Researcher: The target is an ABM domain-containing protein from Nakamurella.

Target sequence: MTGSGPRDVTYRRWRLRPGVPAEAVRDLLRARIAPHYRTLDPAVELDLEQLQDAAAVLAIARWPDRTSYDRATQGPAYQAWLEAYRPILDEWDRLVEFETEWFTRGLL

Starting minibinder sequence: MRRLSEEEIEELYGRIEAFASIPLSYYLYRLMKEALENAGDPEERRRIRRKILKALAVVLELYPDNPAAREFVSDLREALEED

Structure prediction before any mutation:
């Protein structure tokens, strides 16, 4: 018997701004972004990969299920969380620029 | 591109937050704020306009059958074409 229900995964491709090393993005994610996400949902798994043929990184978030994601983004605690996240998003924005995103659901 | 007020930007941000992800919503919000901050610089205005248009294409790709997304894209595209 297979385990839990499907996982939802978000992928986001971010272009590195000129002169910004991928290590700076990794350090910010590790120091600020990942701890902030864990206050929203301690079960979320974050990853960061550098593209080999572009000045870009792929940010990956794996959620235990869709209900967890939906619940985390509703209610009054979420607004406080967003307010606290904005300075971190400003730091992130100085390093990278959004290109695109997509969503998958695990079949296993 | 016409000048969006702070109030209009907050309203548009609320509209996109209703159907889009945090990163996509925030990116468009920041671009609109950047456009306001650079309203007097024609070259920066053109650069920001191109970025907004690219992001709106992503919105349509991700939400092709969503009337709110189509209306949002239509409204912002119209504002981008005005002086």

Modeller: All structures and outcomes here are computed predictions, with no experimental check behind them.

Researcher: What do Leu24Lys and Arg30Ile do together in the binder?

Modeller: They give a large predicted loss. In the starting design, Leu24 rests against the target's Phe98, and Arg30 forms a salt bridge with the target's Asp93. The variant cannot be placed reliably on the target. Losing either the hydrophobic contact or the charge pair could be responsible, and the starting design remains the incumbent.

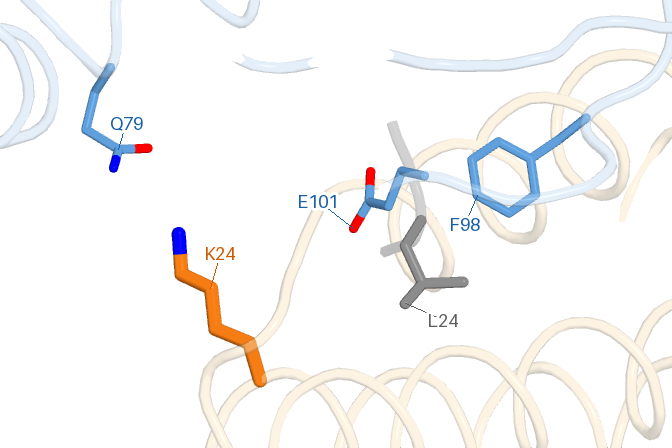
Leu24Lys is laid onto the earlier design's pose, with the old side chain gray, the new one orange, and target Gln79, Phe98 and Glu101 blue. These views use one predicted model apiece and draw its polar contacts as dashes; only those that persist from model to model count as bonds in the text.

Researcher: What about Tyr26Arg, in the binder's second helix?

Modeller: The predicted effect is positive, and this design becomes the incumbent. Tyrosine lies against target Leu89 and hydrogen bonds to Asp90. Arginine keeps the Leu89 contact and forms salt bridges with Asp90 and Asp93. Pairing with these acids seems to outweigh having the target's positive Arg86 nearby.

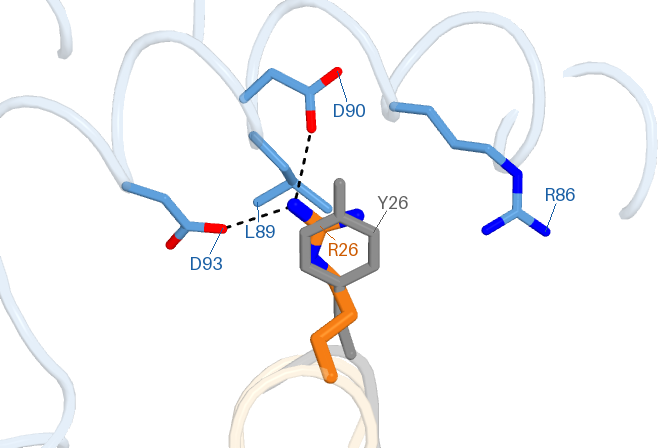
Tyr26Arg is shown with target Arg86, Leu89, Asp90 and Asp93.

Researcher: How do the loop substitutions Ser21Gly and Tyr63Glu fare together?

Modeller: That design is far inferior by the score. Ser21 hydrogen bonds to target Glu101, while Tyr63 only grazes Glu101 and Phe103. With both replaced, no dependable binding arrangement emerges. Glycine removes a hydroxyl and loosens the backbone, and glutamate may repel Glu101, but their effects cannot be separated.

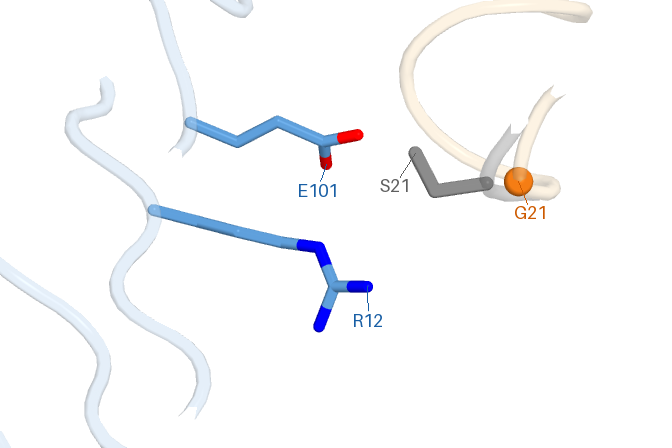
Ser21Gly appears beside target Arg12 and Glu101.

Researcher: And Ile22Leu, at the start of the second helix?

Modeller: It is predicted to be harmless, with no real gain, so the incumbent keeps isoleucine. The contact shifts from target Leu82 to Tyr85 and Leu89, which looks like an even trade between neighbouring hydrophobic surfaces.

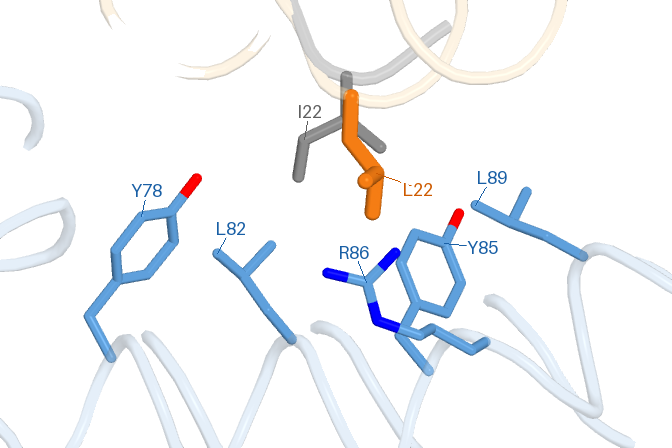
Ile22Leu is drawn with target Tyr78, Leu82, Tyr85, Arg86 and Leu89.

Researcher: What happens with Arg26Trp?

Modeller: This is a poorer predicted binder than the incumbent. Tryptophan lies against target Arg86 and Leu89 and hydrogen bonds to Asp93, but arginine's salt bridges to Asp90 and Asp93 are gone. Together with the tyrosine result, this suggests that positive charge serves position 26 better than an aromatic ring.

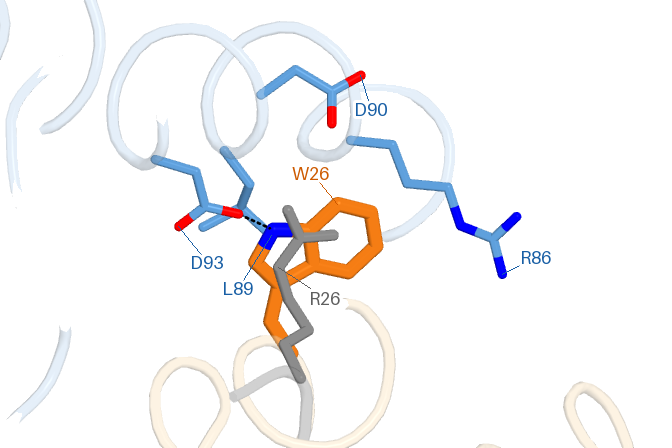
Arg26Trp is shown among target Arg86, Leu89, Asp90 and Asp93.

Researcher: Suppose Leu24Ile is combined with Arg30Pro?

Modeller: The predicted effect is strongly negative. Leu24's contact with target Phe98 and Arg30's salt bridge to Asp93 give way to a complex too uncertain to interpret. Proline tends to break helices, and isoleucine branches close to the backbone, so either might disturb how the second helix meets the target.

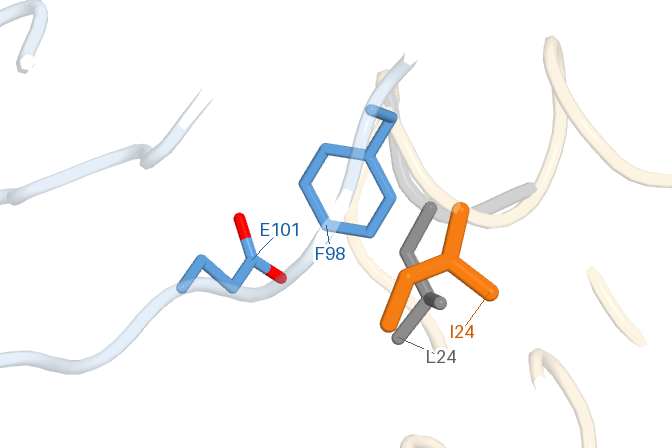
Leu24Ile appears with target Phe98 and Glu101.

Researcher: What does Arg30Glu do alone?

Modeller: It is predicted to be harmful. Arginine touches target Asp93 and pairs with its charge, whereas glutamate finds no lasting partner. The target's Arg17 is close by and might seem to invite an acid, but the bridge to Asp93 apparently matters more than relieving that repulsion.

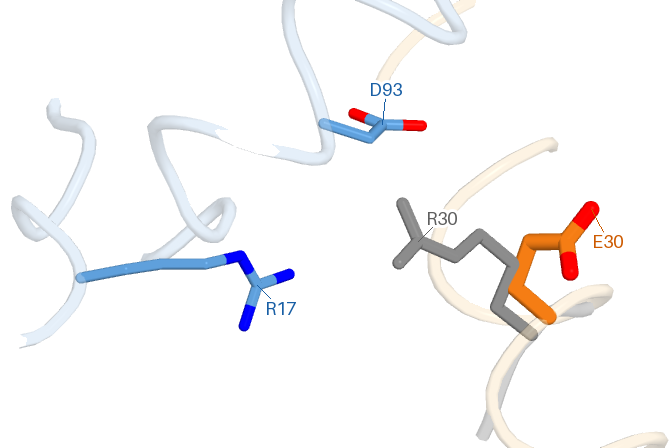
Arg30Glu is drawn with target Arg17 and Asp93.

Researcher: How does Leu24Phe compare with the incumbent?

Modeller: It is far inferior by the score. Phenylalanine retains leucine's contact with target Phe98 and also reaches Glu101, but the binder's Tyr27 loses its hydrogen bond to target Glu97. The larger ring may push the helix out of its preferred position, so the added contact need not mean a better fit.

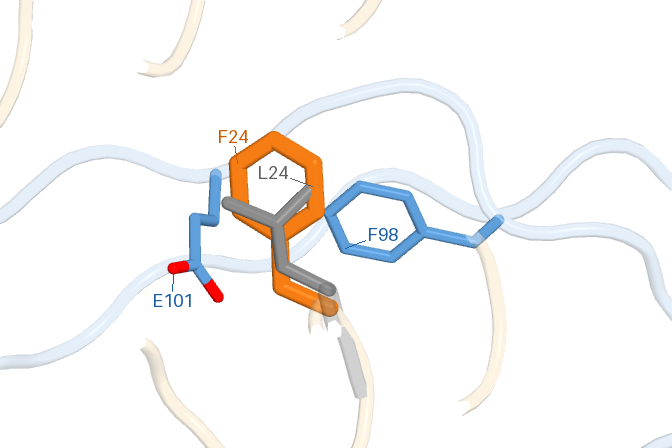
Leu24Phe is shown beside target Phe98 and Glu101.

Researcher: And Leu24Tyr?

Modeller: That brings a large predicted loss. Where leucine sits against target Phe98, tyrosine leaves the binder without a trustworthy placement, so there are no new contacts to read. As with phenylalanine, a bulky aromatic ring probably fits this site badly.

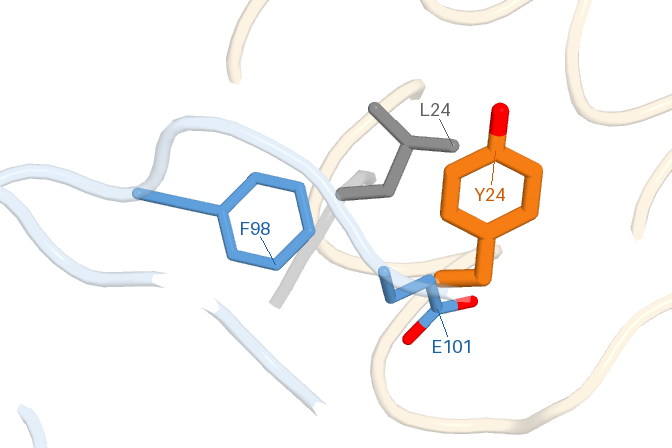
Leu24Tyr appears alongside target Phe98 and Glu101.

Researcher: What comes of Ser21His, in the loop before the second helix?

Modeller: The design is a much poorer predicted binder. Histidine hydrogen bonds to target Arg12 and Tyr69 and leans against Tyr69 and Phe103, but gives up serine's hydrogen bond to Glu101. That bond, or serine's small size, may be worth more than the new contacts.

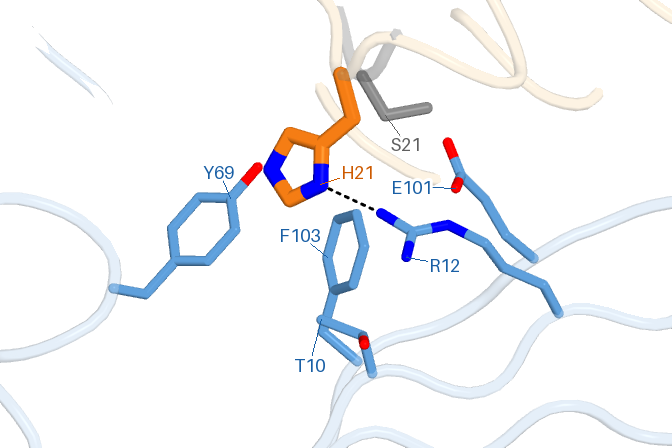
Ser21His is drawn with target Thr10, Arg12, Tyr69, Glu101 and Phe103.

Researcher: What about Arg30Ser with Lys51Ala?

Modeller: Their predicted effect is negative. Arg30 pairs with target Asp93, and Lys51, in the binder's third helix, pairs with target Glu97. Neither short replacement stays in touch with the target. Lost charge pairing is a plausible cause, although Lys51's own share is unknown.

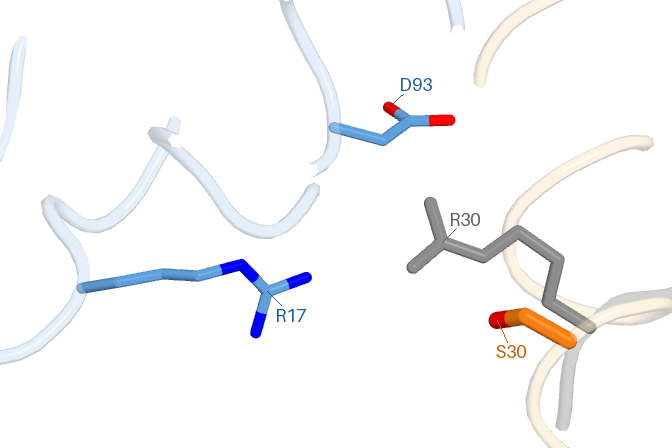
Arg30Ser is shown near target Arg17 and Asp93.

Researcher: How does Pro23Asn fare?

Modeller: It is predicted to be very harmful. Proline, early in the second helix, nestles against target Arg12, Trp14 and Phe98, and with asparagine the binder's position becomes uncertain. A short, neutral amide may surrender that fit without supplying enough in return.

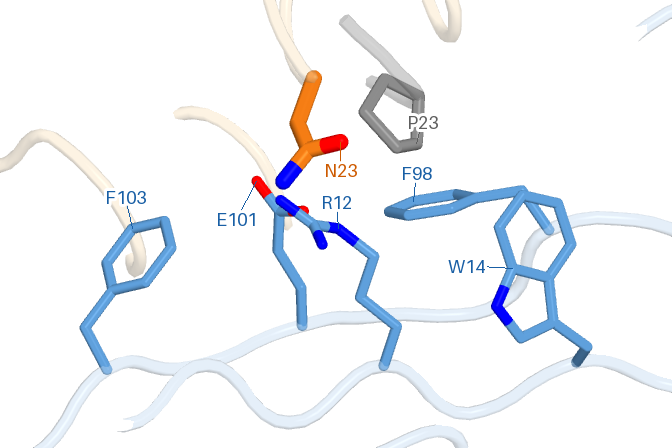
Pro23Asn is laid onto the earlier design's pose, with target Arg12, Trp14, Phe98, Glu101 and Phe103.

Researcher: What is the effect of Leu62Val, in the third helix?

Modeller: It is a predicted gain, and valine joins Arg26 in the incumbent. Both leucine and valine touch target Glu101 and Phe103, but the binder's Val58 now also meets target Thr100. The shorter side chain may let this helix settle closer.

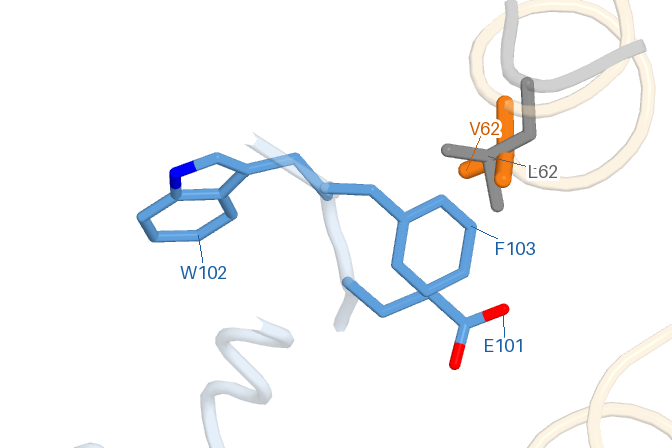
Leu62Val appears with target Glu101, Trp102 and Phe103.

Researcher: And Glu61Arg, next door?

Modeller: The design is about level by the score, so the incumbent stands. Glutamate has no persistent target contact, while arginine hydrogen bonds to target Thr100 and the backbone of Glu101. The contacts do not explain why those bonds bring no benefit.

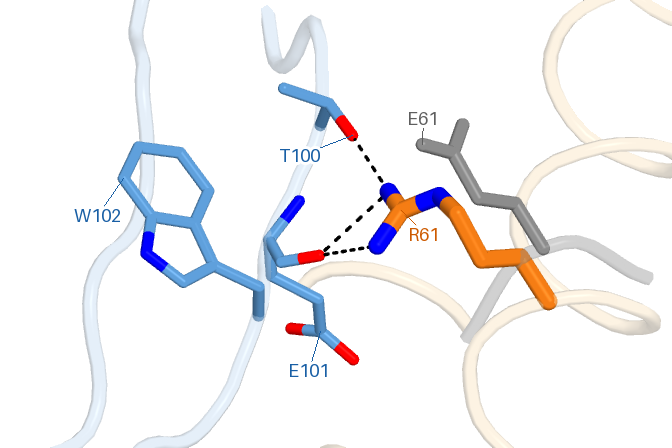
Glu61Arg is drawn beside target Thr100, Glu101 and Trp102.

Researcher: What do Arg26Tyr and Arg30Thr do together?

Modeller: They make a poorer predicted binder. Tyrosine keeps the contact with target Leu89 but trades the salt bridges to Asp90 and Asp93 for a hydrogen bond to Asp90. Threonine loses Arg30's hold on Asp93. This agrees with the single substitutions at both positions, which suggest that the acidic patch favors positive partners.

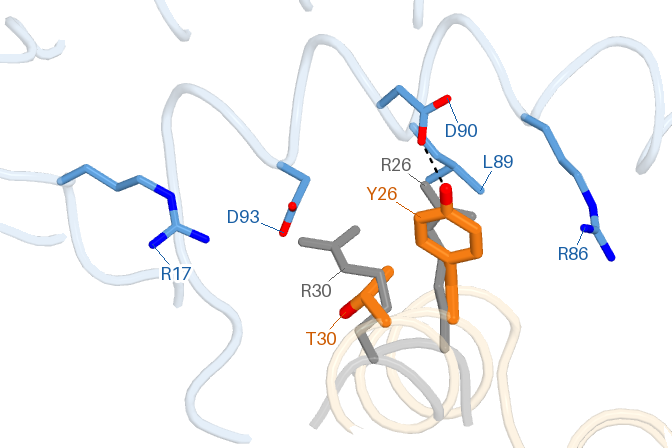
Arg26Tyr and Arg30Thr are shown with target Arg17, Arg86, Leu89, Asp90 and Asp93.

Researcher: How about Ile22Ala with Pro23Glu?

Modeller: This design is superior by the score, and both substitutions enter the incumbent. Position 22 moves its contact from target Leu82 to Tyr85. Glu23 gives up proline's contact with Phe98 but still lies against Arg12 and Trp14, now also touching Tyr85. It forms a salt bridge with Arg12 and hydrogen bonds to the target's Tyr37 and Tyr85.

Elsewhere, the binder's Tyr13 and Glu17 engage target Arg86, while Arg26 loses its bridge to Asp93. Glutamate's reach and charge may supply what asparagine lacks, and alanine may make room, but neither can be credited alone.

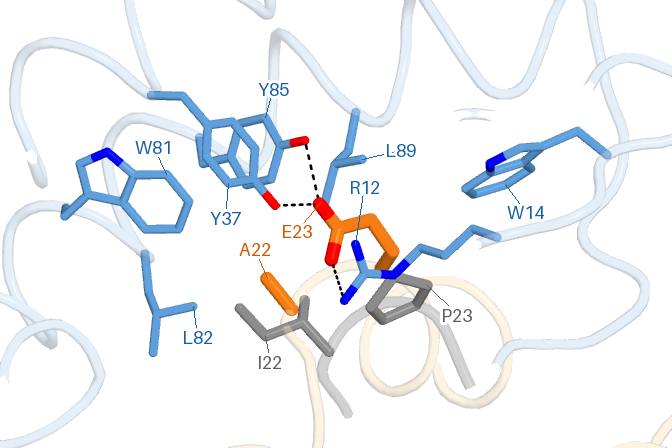
Pro23Glu and Ile22Ala appear with target Arg12, Trp14, Tyr37, Trp81, Leu82, Tyr85 and Leu89.

Researcher: What does Ser74Arg do, in the fourth helix?

Modeller: Its predicted effect is neutral, and it is not carried forward. Neither serine nor arginine keeps contact with the target, as expected for a position away from the interface.

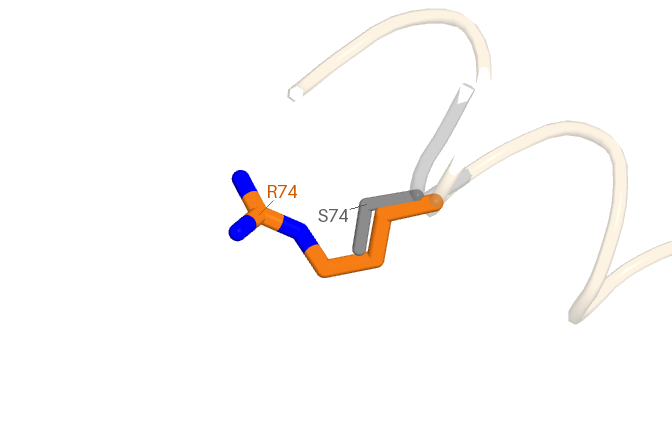
Ser74Arg is shown with no target residue close enough to draw.

Researcher: And Glu61Arg on the present incumbent?

Modeller: Again it is predicted to be harmless but no help, so glutamate stays. Arginine bonds to target Thr100 and the Glu101 backbone, where glutamate has no stable partner. Meanwhile the binder's Tyr63 loses its hydrogen bond to Glu101. That could offset the new bonds here, though it would not explain the earlier tie.

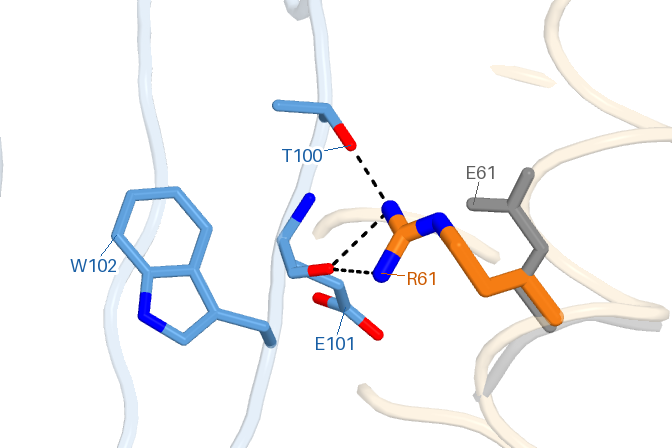
Glu61Arg appears near target Thr100, Glu101 and Trp102.

Researcher: Which design is best overall?

Modeller: The one carrying Ile22Ala, Pro23Glu, Tyr26Arg and Leu62Val, a far better predicted binder than the starting design.

Its sequence: MRRLSEEEIEELYGRIEAFASAELSRYLYRLMKEALENAGDPEERRRIRRKILKALAVVLEVYPDNPAAREFVSDLREALEED

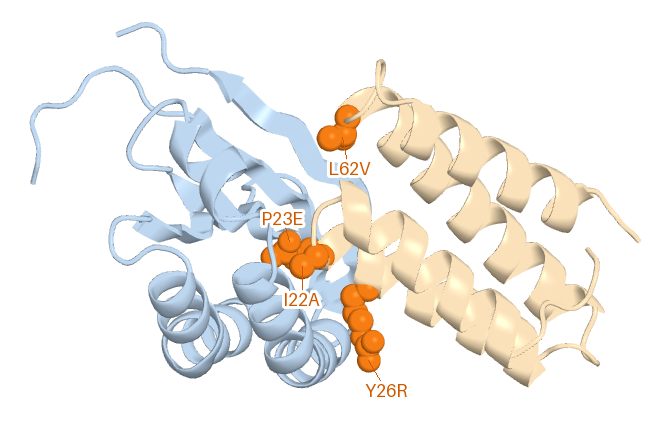
The whole final complex shows the target in pale blue and the binder in pale orange, with side chains that differ from the start as orange spheres.

Researcher: What does this target want from a binder?

Modeller: The predictions favor matched charges around a closely fitted hydrophobic contact. On the binder's second helix, they favor arginines at 26 and 30 facing target Asp90 and Asp93, with Leu24 and Tyr27 against target Phe98. They also favor a small Ala22 together with an acidic Glu23, which reaches target Arg12, Tyr37 and Tyr85.

Around that helix, the modelled binder uses Ser21 and Tyr63 to hydrogen bond to target Glu101, Tyr27 and Lys51 to hold Glu97, and Tyr13 and Glu17 to meet Arg86, although of these only Ser21 is substituted alone. Compact valines at 58 and 62 cover the target strand from Phe98 to Phe103.

The predictions argue against aromatic rings at 24 or 26, histidine at 21, asparagine at 23, and giving up the positive charge at 30. Extra arginines at 61 or 74 offer no predicted gain, even where they add hydrogen bonds.